Nanobody edits against a Toprim domain protein

A lone tryptophan, set in a loop beside a proline, marks this site on a Toprim domain-containing protein from Candidatus Thermoplasmatota. The binder is a nanobody. Every structure and binding change described here comes from computer modelling of the interface, with nothing measured.

Target: MERQELLEALGKGLREVDAVVVEGARDEEALRSLFPWVNVVRLNTGRDMVSLAEELSSLYARILVLTDFDRKGRILGRRLSHLLRSMGVAVDDALRREFASLGLVHVEELPAVIERITTQ

Starting nanobody: QVQLAESGGGLVQPGGSLRLSCSASGGISDIFYMGWYRQAPGKQRELVASIRFRRRDITNYADSVKGRFTISRDNVEKRVYLEMNNLKPEDTAVYYCNAYVGFRQYWGQGTQVTVSS

Modelled complex:
């Protein structure tokens, strides 16, 4: 698959969400290196998750929860998604699955994963 | 071809205010994002503020400018403004307008902002 074609497909999905929640600064850096226009919010800022979800629900209607795909990241993602939905936010599970289909485990690895799968 | 035009830069004293403007022309039917970046001498270009156009405007700001700068847009024209208040010497930079049309990125020529006594 061509690199540009993959980036356009992922970007089309990202354009439809109001914000993307990632775990930390390296994840944000990775995502912004490919999609500089994406509104990124970090989960790991010392704030409790309920307070963060309340703020997000006051600002945004549709969110991608893009925590890591390992056990810890999936647990964090499920907890945040549950809170957001209870507050009326649409959580884009389909887009999260698109990122998972790339073989992505840690979100910070996204640029390297894309390079690997588009050169093969 | 999309063309971006910045205006409103200049010299101002610390604590002062400026308003930057950026207009887009050309093939602009699919602009969904406009933003302001800045580059100081010897530094990398950094995001200052951005606005996305959906059901409502979604704005984003660099931490260093939150509470001092405000991005807004004209609903009729593809034009954005950056209102800069309480300016500091560290805000001195060339400010660039940026837009995405579809998935292509476009840049203006830049406008100089200098904050000095």
């Amino acid at each position: 698959m061509e690199r540009q074609e993959l980036l356009e497909a992922l970007g089309k999905g990202l354009r439809e969400v109001d914000a993307v929640v990632v775990e930390g600064a390296r994840d944000e850096e990775a995502l912004r290196s490919l999609f500089p226009w994406v509104n990124v919010v970090r989960l790991n800022t010392g704030r409790d998750m309920v307070s963060l979800a309340e703020e997000l629900s006051s600002l945004y209607a549709r969110i991608l929860v893009l925590t890591d795909f390992d056990r810890k990241g999936r647990i964090l993602g499920r907890r945040l998604s549950h809170l957001l939905r209870s507050m009326g936010v649409a959580v884009d599970d389909a887009l999260r699955r698109e990122f998972a289909s790339l073989g992505l485990v840690h979100v910070e690895e996204l640029p390297a994963v894309i390079e690997r799968i588009t050169t093969q | 071809q999309v063309q971006l035009a910045e205006s409103g830069g200049g010299l101002v004293q610390p604590g002062g205010s400026l308003r930057l403007s950026c207009s887009a022309s050309g093939g602009i039917s699919d602009i969904f994002y406009m933003g302001w970046y800045r580059q100081a001498p010897g530094k990398q270009r950094e995001l200052v503020a951005s606005i996305r156009f959906r059901r409502r405007d979604i704005t984003n700001y660099a931490d260093s400018v939150k509470g001092r700068f405000t991005i807004s847009r004209d609903n009729v024209e593809k034009r954005v403004y950056l209102e800069m208040n309480n300016l500091k010497p560290e805000d001195t930079a060339v400010y660039y307008c940026n837009a995405y049309v579809g998935f292509r990125q476009y840049w203006g020529q830049g406008t100089q902002v200098t904050v000095s006594s």

Residues are numbered sequentially along each chain, not by an antibody scheme. Each mutant is made from, and compared with, the best design so far, called the incumbent.

Mutant 1. The nanobody's Phe32, in CDR1, lies against the target's Arg15 and Trp37. What does F32E do? Result: Computed binding holds about level, and the starting design remains the incumbent. Glu32 forms a salt bridge with Arg15, while the binder's Asp30 loses its own. New charge pairing may offset the missing ring.

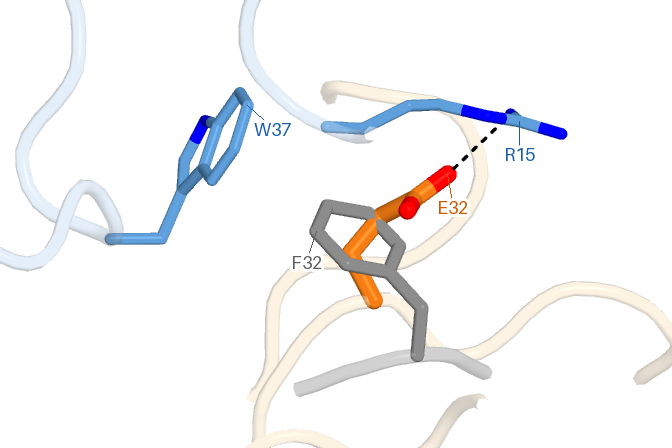
F32E beside target Arg15 and Trp37, with the old side chain gray, the new one orange and target residues blue. Here and below, any dashes link polar atoms that lie close in one sampled model; the discussion ignores those that don't recur across predictions.

Mutant 2. Tyr100, in CDR3, rests on the target's Pro36 and Trp37. How does Y100H fare? Result: Computed binding goes down sharply, and the model cannot place the nanobody reliably. Histidine's smaller, more polar ring probably covers this nonpolar patch poorly.

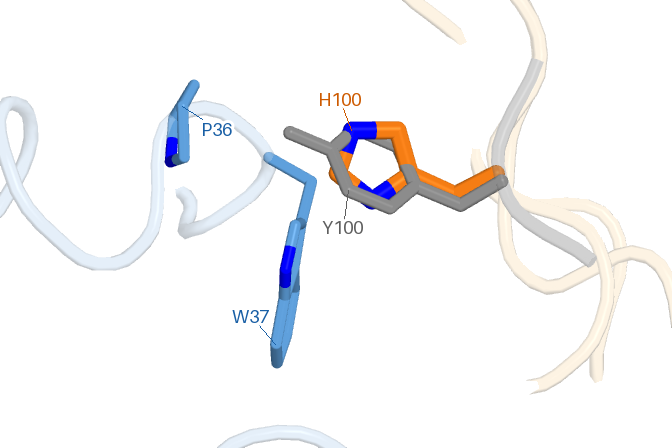
Y100H laid onto the incumbent's pose, with target Pro36 and Trp37.

Mutant 3. Ile28, in CDR1, has no lasting contact with the target. What follows from I28T? Result: Computed binding goes up, and this mutant becomes the incumbent. Thr28 also stays clear of the target, and two salt bridges disappear, from binder Asp30 to Arg15 and binder Arg54 to Glu16. The contacts do not explain the gain.

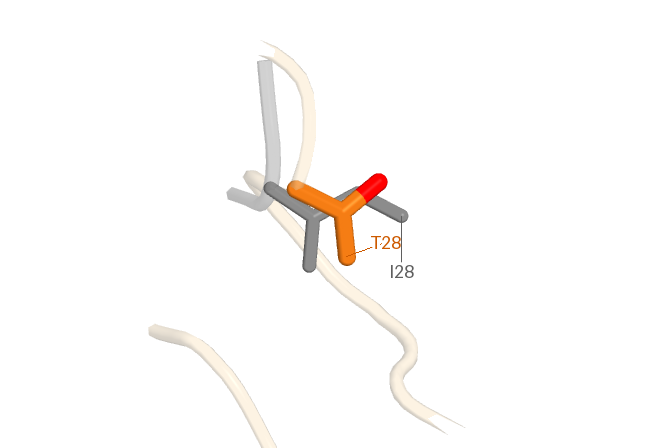
I28T, with no target residue near enough to draw.

Mutant 4. Arg56, in CDR2, just grazes the target's Leu59. What happens with R56G? Result: There is a large drop in computed binding, with no dependable pose. So light a contact hardly accounts for this; glycine may loosen the loop, or the positive charge may matter near the target's Asp18.

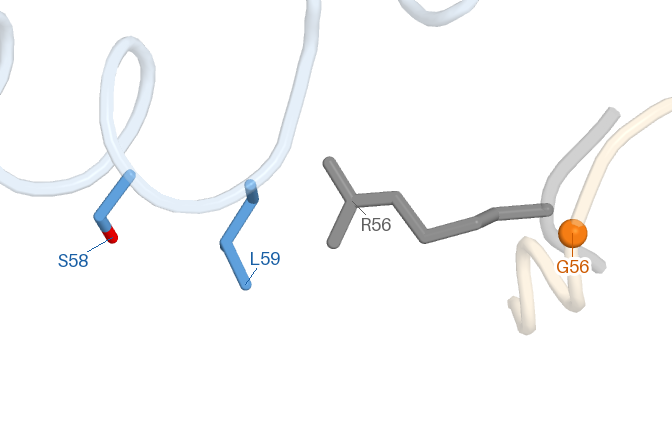
R56G with target Ser58 and Leu59.

Mutant 5. The binder's Tyr100 still sits against target Pro36 and Trp37. What is the effect of Y100E? Result: Computed binding goes far down, and the pose becomes uncertain. A carboxylate is costly to bury and probably a poor partner for these two rings.

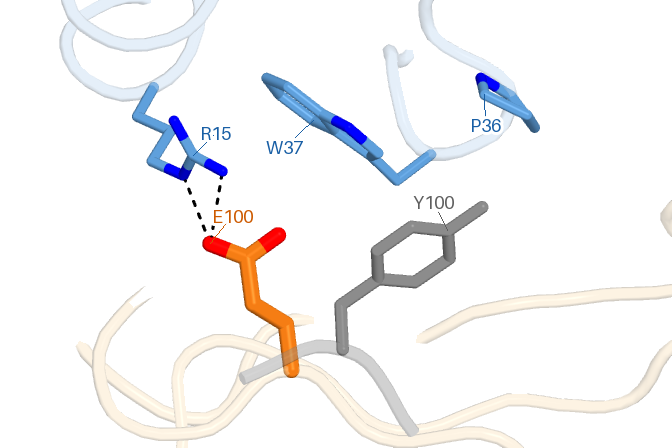
Y100E with target Arg15, Pro36 and Trp37.

Mutant 6. Y100L puts leucine in place of the same tyrosine, facing target Pro36 and Trp37. How does it compare? Result: Down goes computed binding, by a wide margin, again without a trustworthy pose. Being hydrophobic seems insufficient here; tyrosine's broad, flat shape may be what fits.

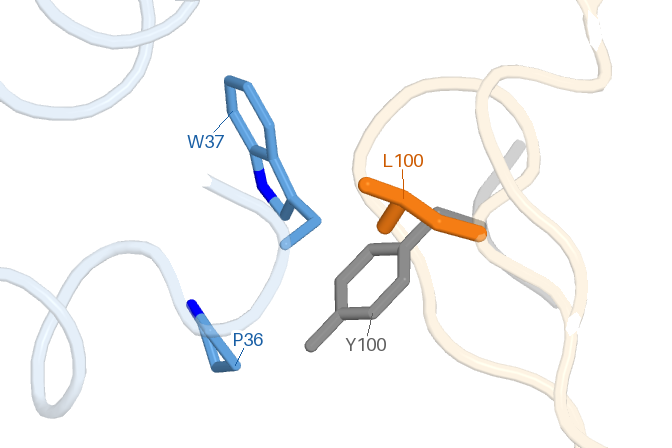
Y100L superimposed on the incumbent's pose, with target Pro36 and Trp37.

Mutant 7. Gly102, in CDR3, brushes the target's Arg15. What does G102N bring? Result: Computed binding goes down steeply. The nanobody shifts, and Asn102 finds no lasting partner. The binder's Arg52 and Arg56 gain salt bridges to Asp18, but Arg52 and Arg54 lose backbone hydrogen bonds, and Arg54 comes close to the like-charged Arg15. That rearrangement may be the cost.

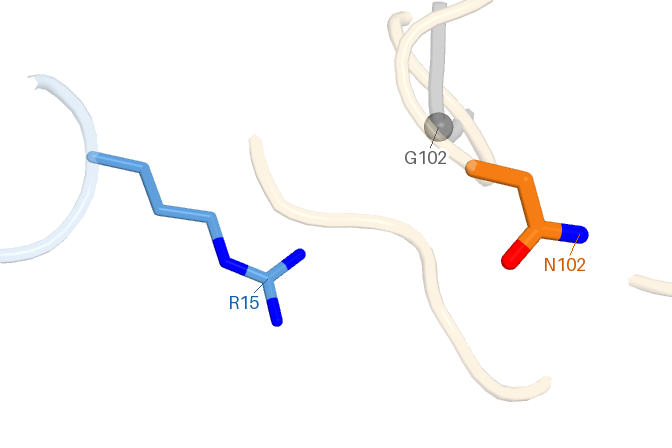
G102N with target Arg15.

Mutant 8. Tyr33, in CDR1, leans on the target's Trp37. Where does Y33R lead? Result: Computed binding goes down heavily, and no reliable arrangement emerges. Arginine can stack on tryptophan, but a flexible, charged chain apparently cannot stand in for this ring.

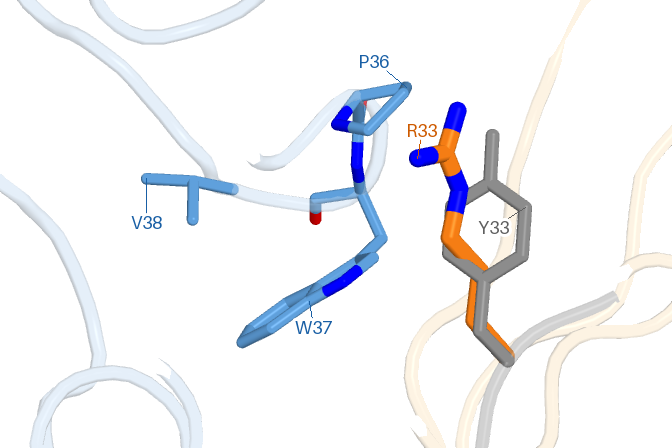
Y33R laid onto the incumbent's pose, with target Pro36, Trp37 and Val38.

Mutant 9. The binder's Gly102 is at the edge of target Arg15. What about G102L? Result: Computed binding goes down. Leu102 only skims Arg15. The binder's Arg54 and Arg55 gain salt bridges to Glu16, but Arg54 again loses its backbone hydrogen bonds and nears Arg15's charge, suggesting an indirect penalty.

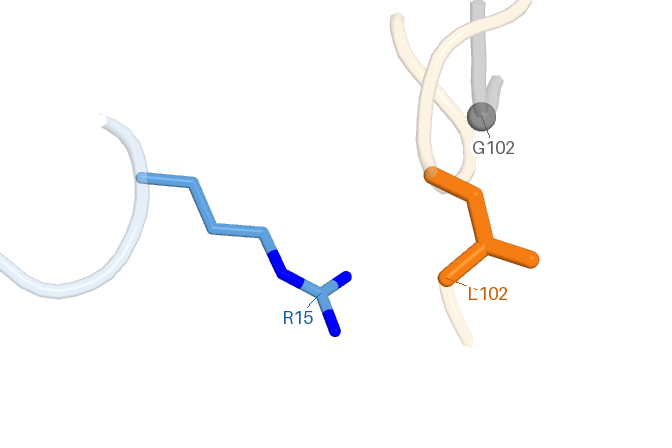
G102L with target Arg15.

Mutant 10. Ile31, in CDR1, makes no persistent contact with the target. What does I31L change? Result: Computed binding goes up, making I28T+I31L the incumbent. Leu31 stays off the target too, but the binder's Asp30 regains its salt bridge with Arg15, and its Arg54 and Phe103 settle against that arginine. Arg54 loses a hydrogen bond to Glu16's backbone. Leucine may help by adjusting the loop's shape.

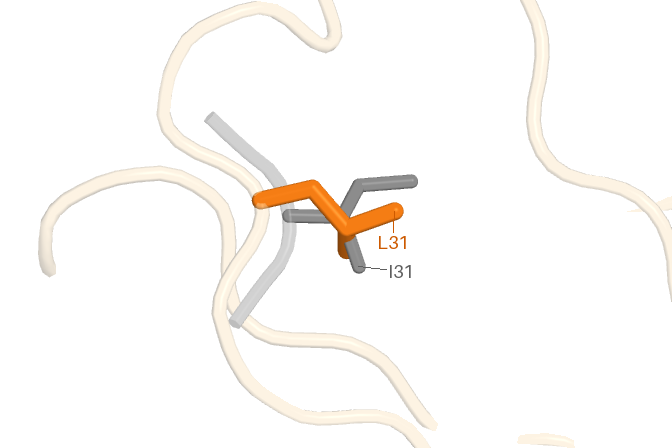
I31L, with no target residue within drawing range.

Mutant 11. In this incumbent, the binder's Tyr100 contacts target Trp37. How does Y100A perform? Result: The mutant's computed binding goes down a long way. Ala100 still reaches Trp37, and the binder's Tyr37, Gln105 and Trp107 now meet Pro36, while Phe103 leaves Arg15. These scattered contacts apparently cannot replace a large ring.

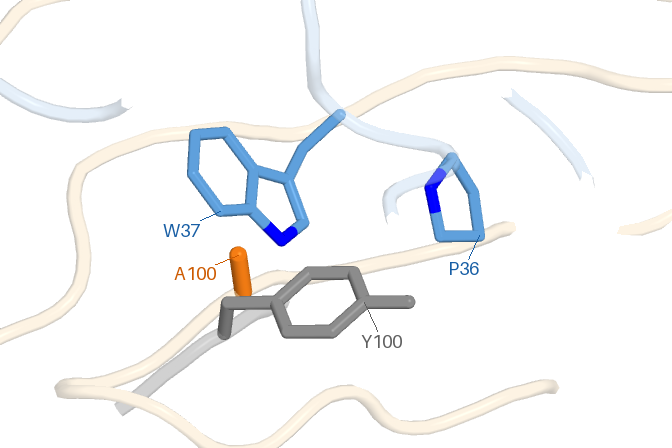
Y100A with target Pro36 and Trp37.

Mutant 12. Arg54, in CDR2, lies against the target's Arg15 and Glu16, hydrogen bonding to the former's backbone and forming a salt bridge with the latter. What comes of R54G? Result: Up goes computed binding, and I28T+I31L+R54G takes over as incumbent. Gly54 keeps none of those contacts, and the binder's Phe103 parts from Arg15. The contacts alone would suggest a loss; perhaps removing a positive charge beside Arg15, or freeing the loop, outweighs them.

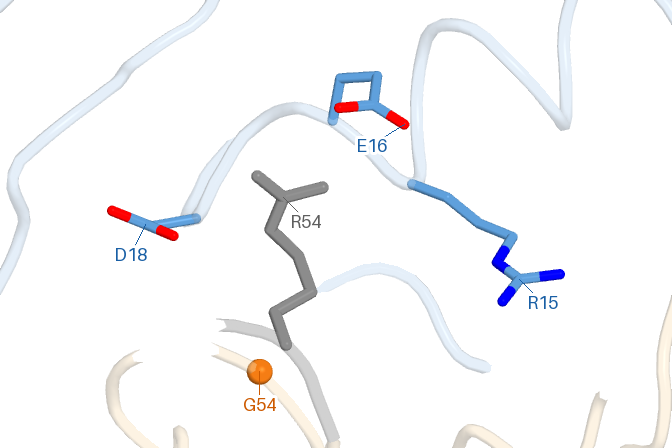
R54G with target Arg15, Glu16 and Asp18.

Mutant 13. The binder's Tyr33 still touches target Trp37. What results from Y33L? Result: Computed binding goes down markedly, although Leu33 keeps the contact. Together with Y33R, this suggests that the tryptophan favors an aromatic partner here.

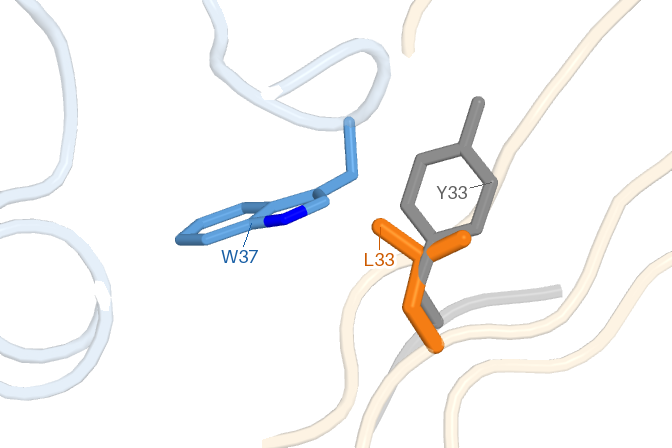
Y33L with target Trp37.

Mutant 14. The binder's Phe32 spans target Arg15 and Trp37. How does F32I turn out? Result: A large fall in computed binding follows. Ile32 touches both residues, and the binder's Tyr100 and Phe103 add contacts with Pro36 and Trp37, respectively. Isoleucine offers arginine neither an aromatic face nor glutamate's opposite charge, which may explain why it fares worse than F32E did on the starting design.

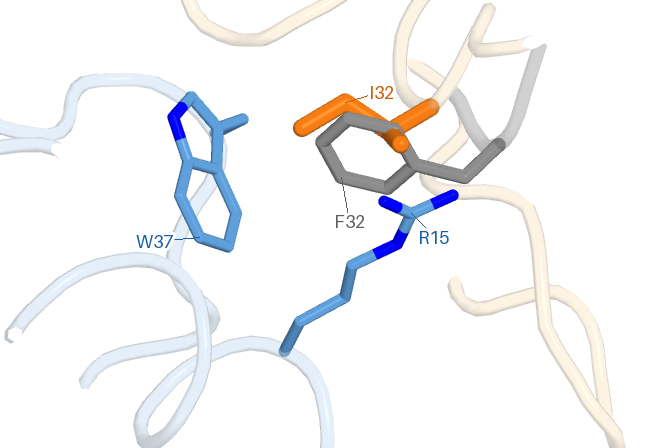
F32I with target Arg15 and Trp37.

Mutant 15. Phe103, in CDR3, sits against Glu8 on a target helix. What does F103S do? Result: Computed binding is essentially unchanged, so the incumbent stays. Ser103 still touches Glu8 and hydrogen bonds to it and Gln4, while the binder's Arg52 reaches Trp37. At this polar spot, hydrogen bonds seem a fair exchange for the ring.

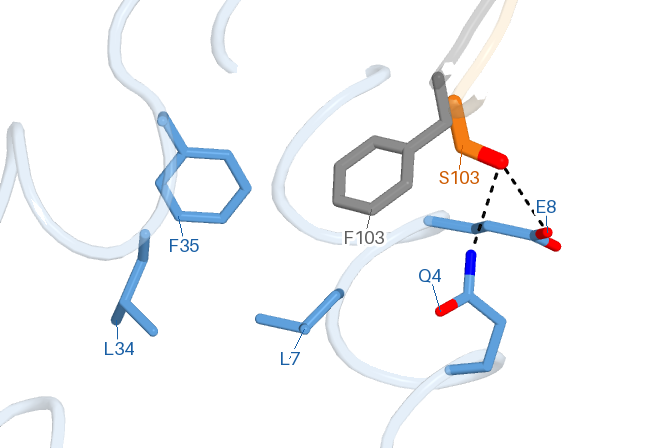
F103S with target Gln4, Leu7, Glu8, Leu34 and Phe35.

Mutant 16. The binder's Gly102 still lightly contacts target Arg15. How does G102N fare on the present incumbent? Result: Computed binding hardly moves, and the edit is not kept. Asn102 grazes Glu8, while the binder's Arg52, Ile58 and Phe103 gain contacts with Trp37, Tyr60 and Arg15, respectively. The earlier penalty may have depended on Arg54, now absent, though this background also differs by I31L.

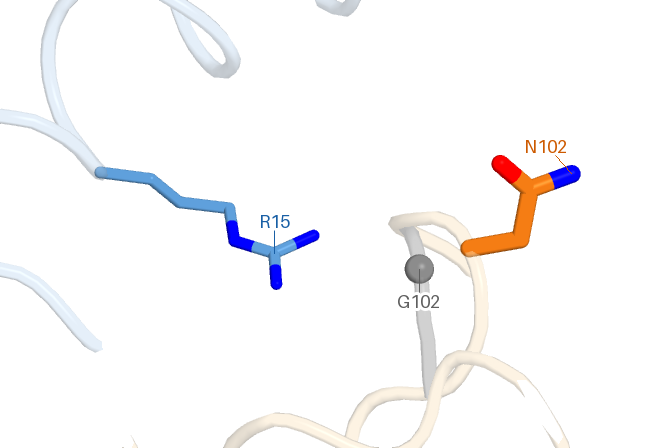
G102N with target Arg15.

Mutant 17. Asp30, in CDR1, forms a salt bridge with the target's Arg15. What is the outcome of D30I? Result: Computed binding goes down substantially. Ile30 has no stable partner on the target. Losing the negative charge near Arg15 is a likely cause, although mutants 1 and 3 kept the aspartate and lost the bridge itself without penalty.

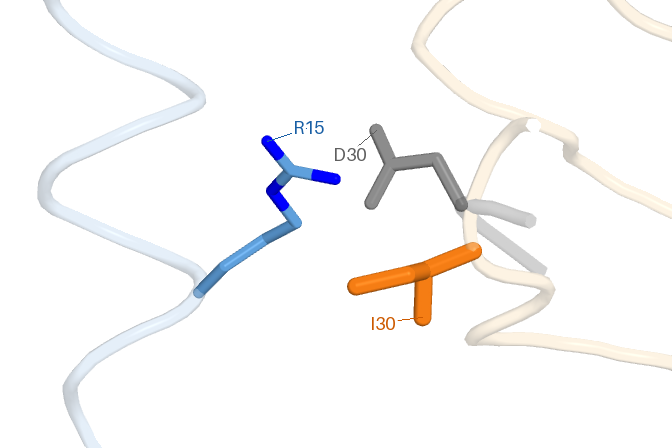
D30I with target Arg15.

The best design overall is I28T+I31L+R54G. Its computed binding is far above the start's, and its interface is predicted with confidence.

Final nanobody: QVQLAESGGGLVQPGGSLRLSCSASGGTSDLFYMGWYRQAPGKQRELVASIRFGRRDITNYADSVKGRFTISRDNVEKRVYLEMNNLKPEDTAVYYCNAYVGFRQYWGQGTQVTVSS

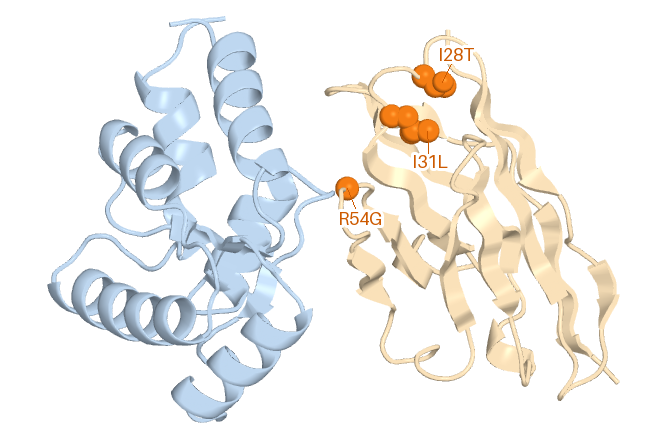
The whole final complex, target pale blue and binder pale orange, with side chains that differ from the start as orange spheres.

The predictions favor an interface built around the target's Trp37 and Arg15. Trp37 is met by the binder's Phe32, Tyr33 and Tyr100, and every replacement tried for either tyrosine costs heavily. Arg15 is best served by an acidic Asp30 and by a ring or a negative charge at 32. The binder's Arg52 hydrogen bonds to Val17's backbone, Ile58 rests against Asp18 and Asn39, and framework Asn60 hydrogen bonds to Asn39, though none of these three was edited.

There is latitude at binder position 103, where phenylalanine and serine serve about equally, and at 102, where asparagine is tolerated only in the later background. The models prefer Thr28, Leu31 and Gly54, none of which holds the target directly. They disfavor aliphatic side chains at 30, 32, 33 and 100, glycine in place of Arg56 and, tentatively, a positive charge crowded against the target's Arg15.